# Substitutions in a nanobody designed against a DUF6881 domain-containing protein

Target, a DUF6881 domain-containing protein from Pseudomonadota: MEYIDVEWLHQDSNEPVRLVSELDHRRYEIRKLEFFSGGKVGFASQDRNSPGTELGNAEVPSLTEINESLEFNGISISSQTFEILWAAHAVPAA

Starting design, a 114-residue nanobody (VHH): QVQLVESGGGLVQAGGSLRLSCAASGSSSIITRMGWYRQAPGKQRELVAAIPLVNSLTYADSVKGRFTLSRDNAKNTVYLQMNSLKPEDTAVYYCNVRASGNYWGQGTQVTVSS

Folding the sequences together gives this model.
């Protein structure tokens, strides 16, 4: 498994500003968090999703490829860091 | 600099399906977003579906649940699977690709008859 945290610089309130993903060995998303500028967080997994967030159906490019564009800033994170974020955000609203 | 080849449009009866494809070539910059827009006669061009490099899928409300966007990064190709087509889906569909600039396909006609 690989875990990435990608900041996305843009001005569209309908797109996330940060995506945190768990990727399988083929680089397909298994779990994902989408953070929006207003503080909303979406989540997706194979068995449940928040409204408006779903797993992608394409390979996620390497961090090197992602970081070629100035609108993205991606880093690797540990599985422990991912699980903390997942536990905090992949829940029904309070 | 970017060449776009669109295919898959045509005439279909309501309730039918079509699959559009758009292959991008010739980009010296990484492609950061691919998608489809449409324009019906007398209307403004509207977003149908888009997928940026980081897989944040976006659909227009009017097509959500009926259309599926997918991307093949190895081929720089995006596909739009259109199911349960309605006469109001009739439009010219344009591929859009973002790299160092915005590039548009020539458009492909989709006509949905009742």
């Amino acid at each position: 498994m690989e875990y990435i945290d990608v900041e996305w610089l843009h001005q569209d309130s309908n797109e996330p500003v940060r995506l945190v993903s768990e990727l399988d060995h083929r680089r397909y998303e298994i779990r994902k968090l989408e953070f929006f500028s207003g503080g909303k967080v979406g989540f997706a997994s194979q068995d449940r999703n928040s409204p408006g967030t779903e797993l992608g159906n394409a390979e996620v490019p390497s961090l090197t490829e992602i970081n070629e564009s100035l609108e993205f800033n991606g880093i690797s994170i540990s599985s422990q860091t991912f699980e903390i974020l997942w536990a905090a955000h992949a829940v029904p609203a309070a | 600099q970017v060449q776009l080849v669109e295919s898959g449009g045509g005439l279909v009866q309501a309730g039918g399906s079509l699959r559009l494809s758009c292959a991008a070539s010739g980009s010296s910059s990484i492609i950061t977003r691919m998608g489809w827009y449409r324009q019906a006669p007398g209307k403004q061009r509207e977003l149908v579906a888009a997928i940026p490099l980081v897989n944040s899928l976006t659909y227009a409300d009017s097509v959500k649940g009926r259309f599926t966007l997918s991307r093949d990064n190895a081929k720089n190709t995006v596909y739009l699977q259109m199911n349960s087509l309605k006469p109001e889906d009739t439009a010219v569909y344009y591929c859009n690709v973002r790299a160092s600039g915005n590039y548009w396909g020539q458009g492909t006609q989709v006509t949905v008859s009742s």

The site combines a hydrophobic patch on the target (W8, L19 and F72 on strands, I66 on a helix) with acidic residues such as E15, E34, E54 and E71. The starting binder meets it mainly through CDR2, with further contacts from CDR1 and the framework. Both chains are numbered sequentially, without an antibody numbering scheme.

All structures and effects on binding described here are computed, not measured. Each mutant carries one binder substitution and is compared with the current lead, initially the starting design.

## 1. S56K

Binder S56, in CDR2, hydrogen-bonds to target E15 and E34 and packs against P16. With lysine here, predicted binding is greatly reduced, and the mutant has no reliable pose. A positive charge might seem suited to the glutamates, but the long side chain probably cannot fit where the small hydroxyl sits.

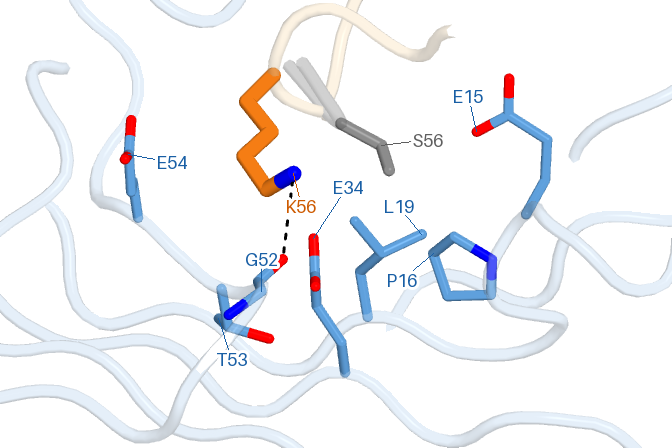
S56K near target E15, P16 and E34, with the old side chain in gray, the new one in orange and target residues in blue. These views use one predicted model apiece and draw its polar contacts as dashes; only those that persist from model to model count as bonds in the text.

## 2. T32H

In CDR1, binder T32 rests against target F72. The histidine mutant comes out behind in the prediction and cannot be placed with confidence. A rigid imidazole ring may be too bulky for this edge of the hydrophobic patch.

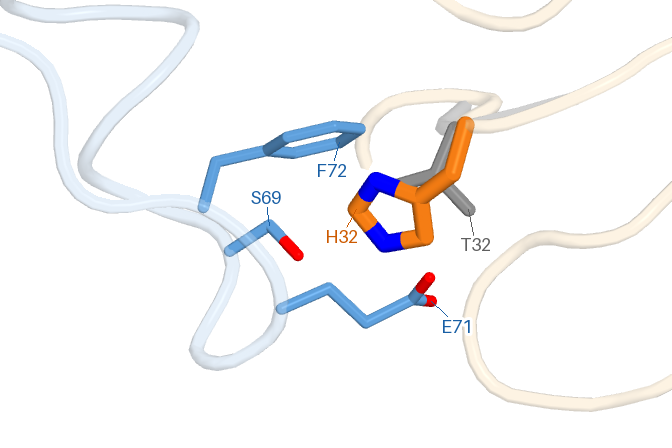
T32H beside target S69, E71 and F72.

## 3. S56D

Aspartate replaces the binder serine that bonds to target E15 and E34. The change is expected to hurt badly, and no dependable complex emerges. A carboxylate would likely repel both glutamates while removing the hydrogen-bond donor they accept.

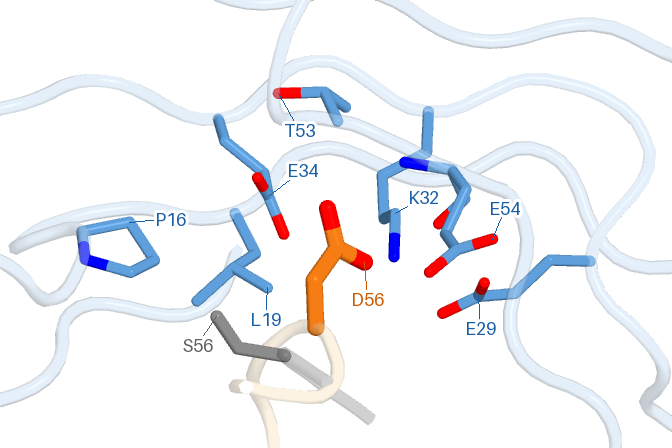
S56D laid onto the earlier design's pose, near target P16, K32 and E34.

## 4. Y59L

Binder Y59, in CDR2, only grazes target E54. Leucine reduces predicted binding and leaves the pose uncertain. So faint a contact does not explain the loss, though the tyrosine may help support the binder's own structure.

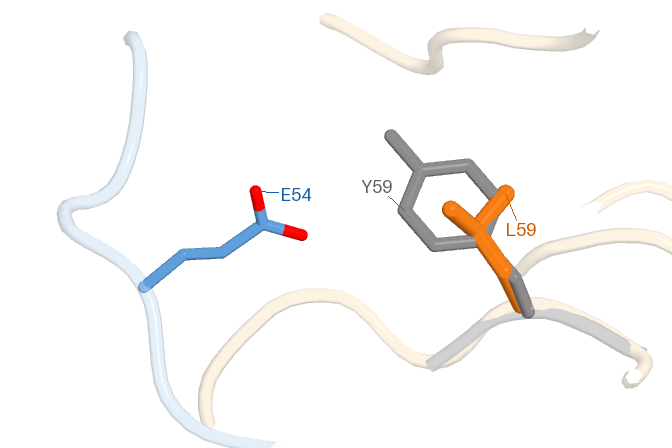
Y59L laid onto the earlier design's pose, next to target E54.

## 5. T32S

This substitution removes the methyl group from binder T32, the residue lying against target F72. Predicted binding is essentially unchanged, and the lead stays the same. S32 hydrogen-bonds to target E71 in place of the F72 contact. Elsewhere, binder V54 leaves target W8, and binder L69 loses its backbone hydrogen bond to target N57. The gain and losses may roughly cancel.

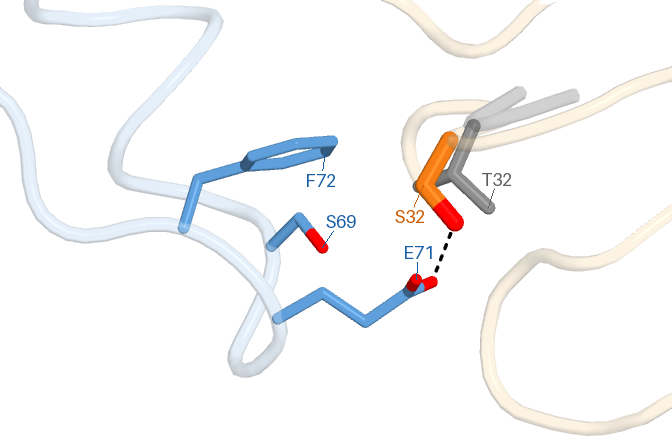
T32S with target S69, E71 and F72.

## 6. S56L

Leucine takes the place of binder S56, which sits against target P16 and bonds to E15 and E34. The mutant comes out far behind in the prediction, without a credible pose. Since positive, negative and nonpolar replacements all fare poorly, the position appears to need serine's small size and its hydroxyl.

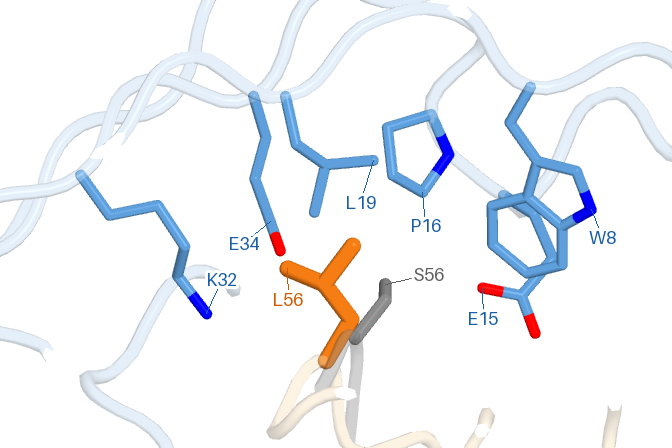
S56L laid onto the earlier design's pose, among target W8, E15, P16 and E34.

## 7. I51F

Binder I51, in CDR2, makes only marginal contact with target N57. Phenylalanine is expected to hurt, and the placement of the binder becomes doubtful. The contacts offer little explanation. This position commonly points into a nanobody's core, where a larger ring could distort CDR2.

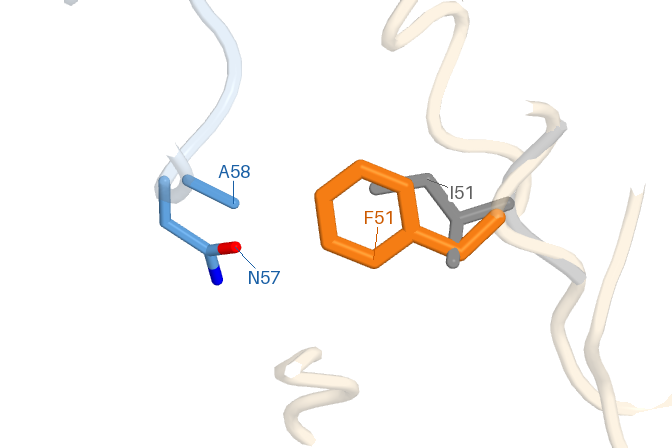
I51F near target N57 and A58.

## 8. P52R

Binder P52, also in CDR2, packs against the indole of target W8. Predicted binding falls with arginine, and no well-defined pose is found. Although target E15 is nearby, there is probably too little room beside the tryptophan for so long a side chain.

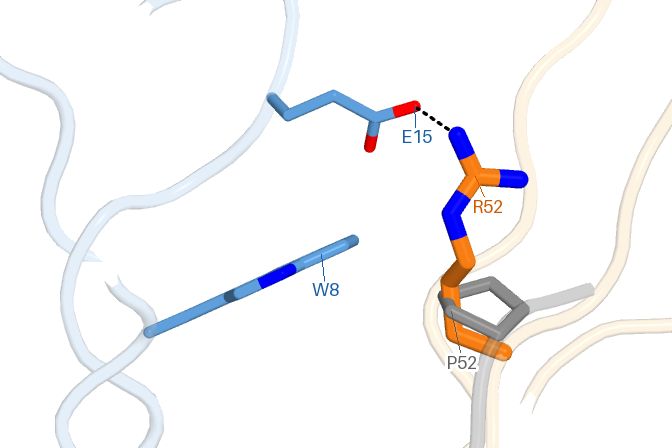
P52R with target W8 and E15.

## 9. I30V

Binder I30, in CDR1, lies against target E65. Shortening it to valine leaves predicted binding about level, so the substitution is not kept. V30 rests on target E68 and S69 instead, which suggests that this polar edge of the site accepts more than one packing arrangement.

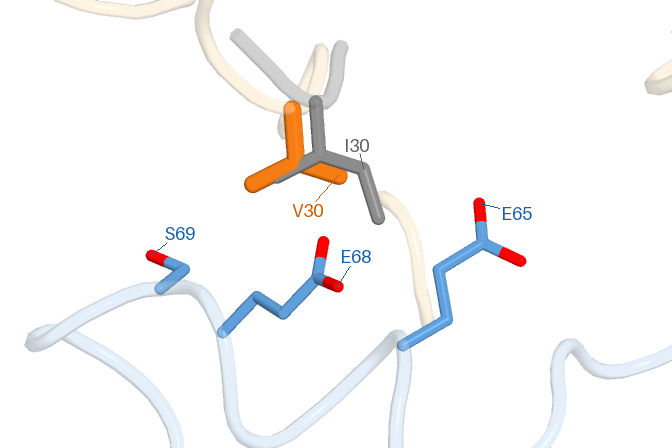
I30V beside target E65, E68 and S69.

## 10. Y59F

Phenylalanine removes the hydroxyl of binder Y59 and retains its ring, which lies just within reach of target E54. The mutant comes out behind in the prediction, with no trustworthy pose. As with leucine, the contacts do not account for this, but the hydroxyl may matter in the starting design.

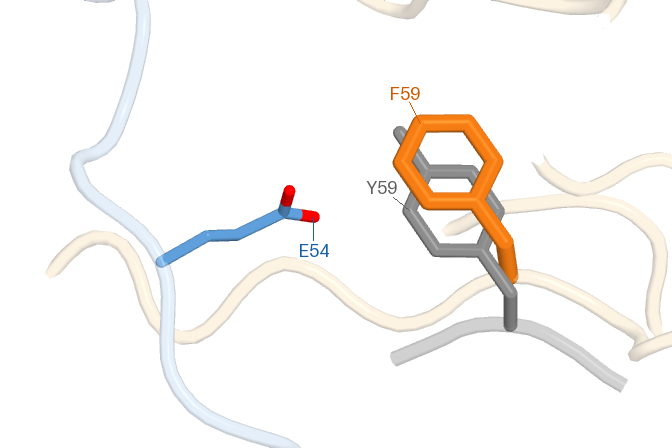
Y59F next to target E54.

## 11. R98S

Binder R98, in CDR3, brushes target E71. Serine is expected to hurt, and the complex is no longer modelled with confidence. Even with little direct contact, the arginine may supply a useful attraction to this acidic surface.

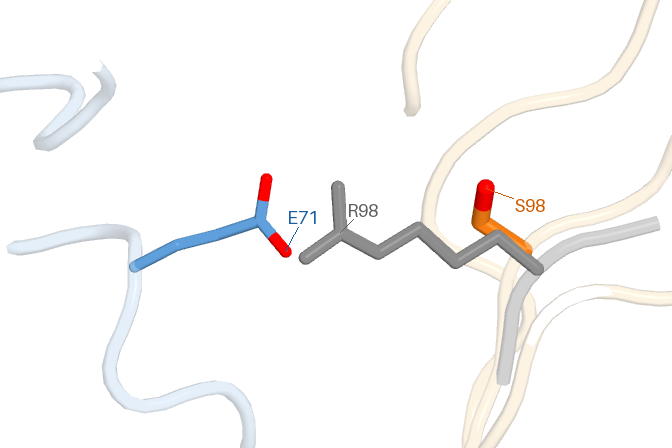
R98S near target E71.

## 12. T32N

Asparagine replaces binder T32, the neighbour of target F72. Predicted binding is improved, and this mutant becomes the current lead. N32 hydrogen-bonds to target S69 and packs against E71, while binder V54 trades its contact with target W8 for one with I66. The amide plausibly reaches further along this polar loop than serine or threonine can, without the bulk of histidine's ring.

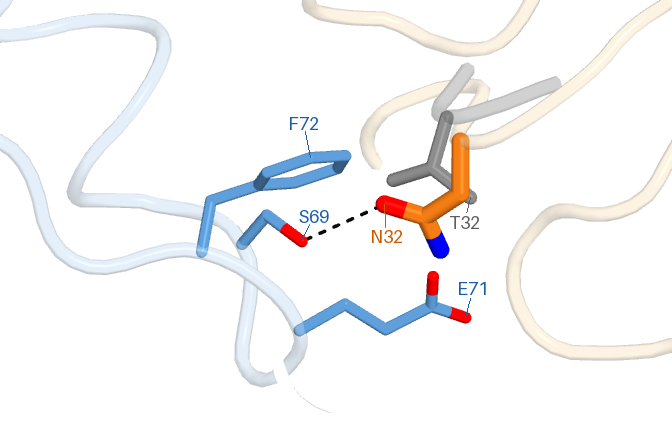
T32N among target S69, E71 and F72.

## 13. P52S

In the T32N lead, serine replaces binder P52, which lies against target W8. The mutant comes out far ahead in the prediction, making T32N/P52S the current lead.

S52 keeps the W8 contact, and the differences appear elsewhere. Binder N32 gains a hydrogen bond to target E71 and packing on F72, and binder R33 settles against W8, although binder S56 loses its hydrogen bond to target E34. A small residue free of proline's backbone constraint may let CDR1 and CDR2 seat more closely, whereas arginine would crowd the same space.

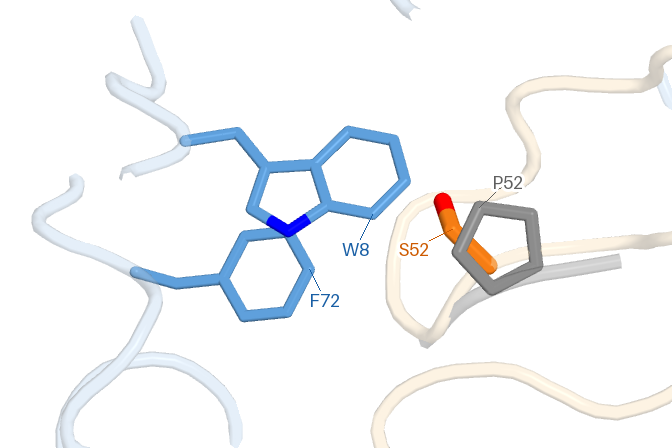
P52S with target W8 and F72.

## 14. T58R

Binder T58, in CDR2, hydrogen-bonds to target E15. Arginine is expected to help and is carried forward, so the current lead is now T32N/P52S/T58R. R58 packs along E15, forms salt bridges with target E15 and E34, and hydrogen-bonds to the backbone of target G52. Unlike position 56, this position seems to give a long cationic side chain room to reach both glutamates.

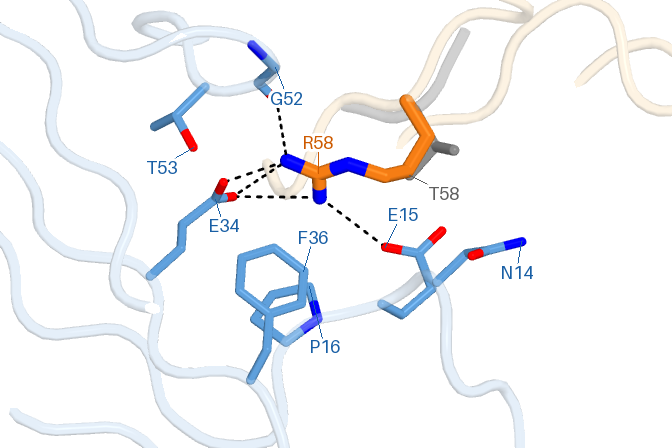
T58R near target E15, E34, F36 and G52.

## 15. Y59F

The tyrosine-to-phenylalanine substitution is now made in the current lead, where binder Y59 packs against target E54. Predicted binding is about the same, and tyrosine stays. F59 keeps only a glancing contact with E54. Binder R58 gains packing on target F36, and binder N55 loses it on target V60. The same substitution was unfavorable in the starting design, so the improved interface may depend less on the hydroxyl.

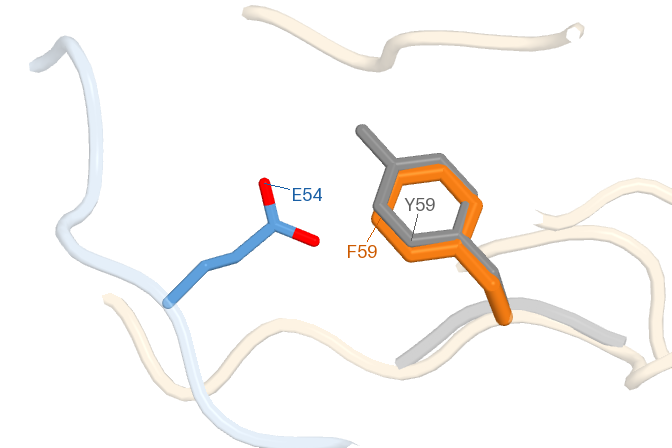
Y59F beside target E54.

## 16. R58F

Binder R58 pairs with target E15 and E34 and bonds to the backbone of target G52. With phenylalanine, the mutant comes out behind in the prediction. The ring packs only against target N14, and the polar interactions disappear. Arginine's advantage therefore probably lies in its charge and hydrogen-bond donors rather than in size alone.

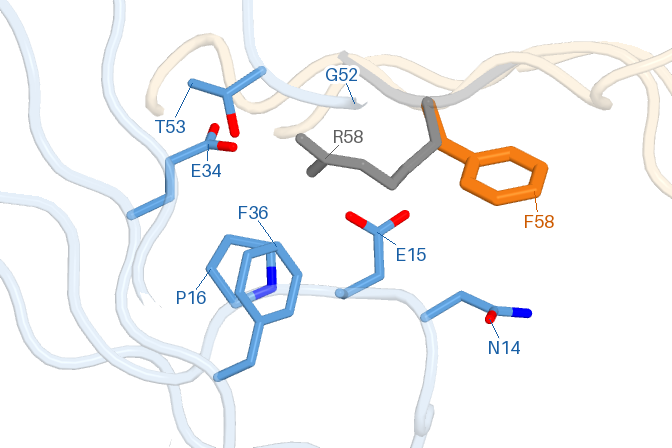
R58F with target N14, E15, E34 and G52.

## 17. I30P

In the current lead, binder I30 packs against target E68. Proline makes no appreciable difference to predicted binding and is not adopted. P30 touches target E68 and S69, as valine did, again suggesting that a modest nonpolar side chain is enough here.

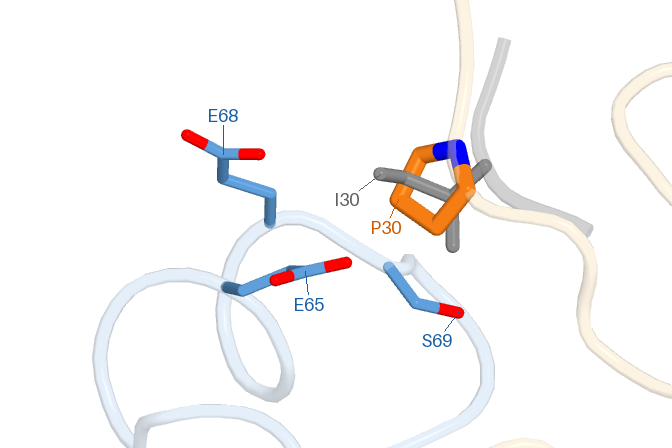
I30P alongside target E65, E68 and S69.

## 18. N55P

Binder N55, in CDR2, packs against target E29, G56, A58 and V60. Its backbone hydrogen-bonds to target K32, and it also bonds to the backbone of A58. With proline, predicted binding is roughly unchanged, and the lead stands.

P55 retains the K32 bond and the packing on G56 and V60, but loses the E29 and A58 contacts. Binder V54 gains contact with target V6, while binder R58 loses its salt bridge to target E15. The substitution may be tolerated because the K32 bond does not require the asparagine side chain.

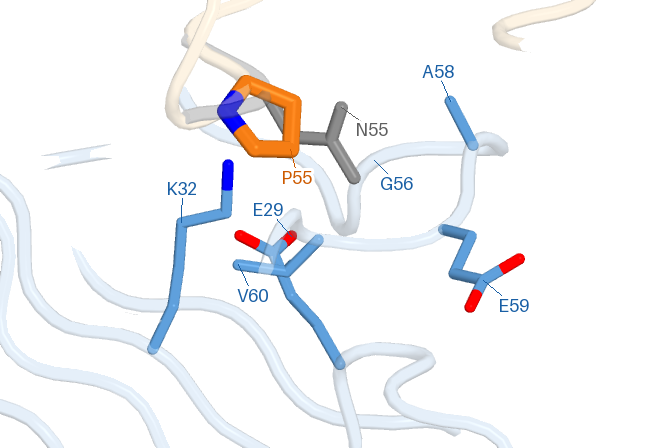
N55P among target E29, K32, G56, A58 and V60.

## 19. N55S

Serine replaces binder N55, which bonds to target K32 and A58 and lies along the loop from G56 to V60. The mutant comes out neither ahead nor behind in the prediction and is not kept. S55 packs on target A58 and hydrogen-bonds to the backbone of target A58 and E59. The K32 bond is lost, as are the contacts of binder S56 with target E15 and P16. Taken with the proline result, this suggests that the loop can be engaged in several ways, with no one bond indispensable.

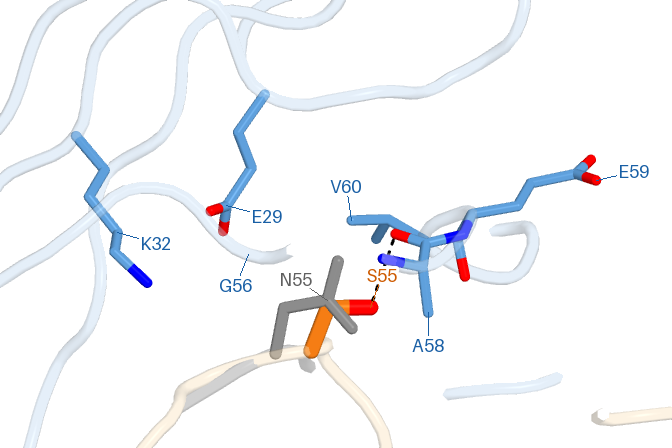
N55S near target K32, A58, E59 and V60.

## The resulting design and what the target favors

The best design overall is T32N/P52S/T58R: QVQLVESGGGLVQAGGSLRLSCAASGSSSIINRMGWYRQAPGKQRELVAAISLVNSLRYADSVKGRFTLSRDNAKNTVYLQMNSLKPEDTAVYYCNVRASGNYWGQGTQVTVSS

Its predicted binding is greatly improved over the starting design, and its interface is modelled with confidence.

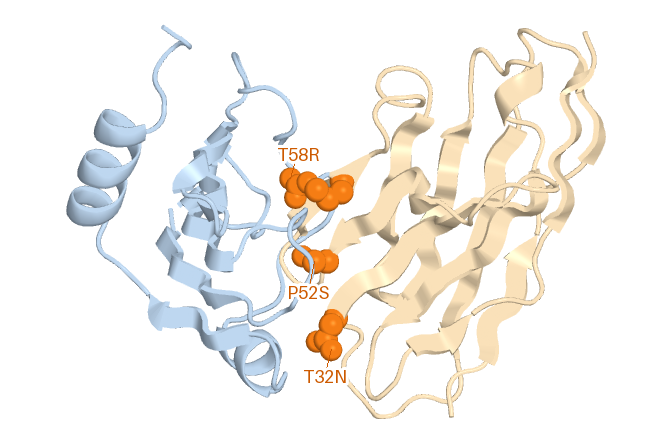
The whole final complex, with the target in pale blue, the binder in pale orange and the side chains that differ from the start as orange spheres.

The predictions favor a compact CDR2 laid across the hydrophobic patch. Binder L53 and V54 together cover target L19, P61, I66 and F72, although neither was varied. Beside target W8, position 52 does best with a small residue: serine gives the largest predicted gain, while arginine is unfavorable. Position 56 is the most sensitive one tested and favors serine, whose hydroxyl bonds to target E15 and E34.

Around the patch, the predictions favor donors and positive charges placed where they have room. Binder N32 bonds to target S69 and E71, and binder R58 pairs with target E15 and E34. The unchanged binder R33 forms salt bridges with target D12 and E15, and binder R98 forms one with target E71. The framework adds hydrogen bonds from binder L69 and N73 to target N57 and E59.

Position 30 tolerates valine or proline and position 55 tolerates proline or serine, all without predicted gain. Tyrosine is the safer choice at 59, since phenylalanine is tolerated only in the improved design. The predictions argue against lysine, aspartate or leucine at 56, bulkier side chains at 51 and 52, histidine at 32, and trading the arginine at 58 or 98 for an uncharged residue. On this acidic surface, added positive charge is expected to help only where the side chain also fits.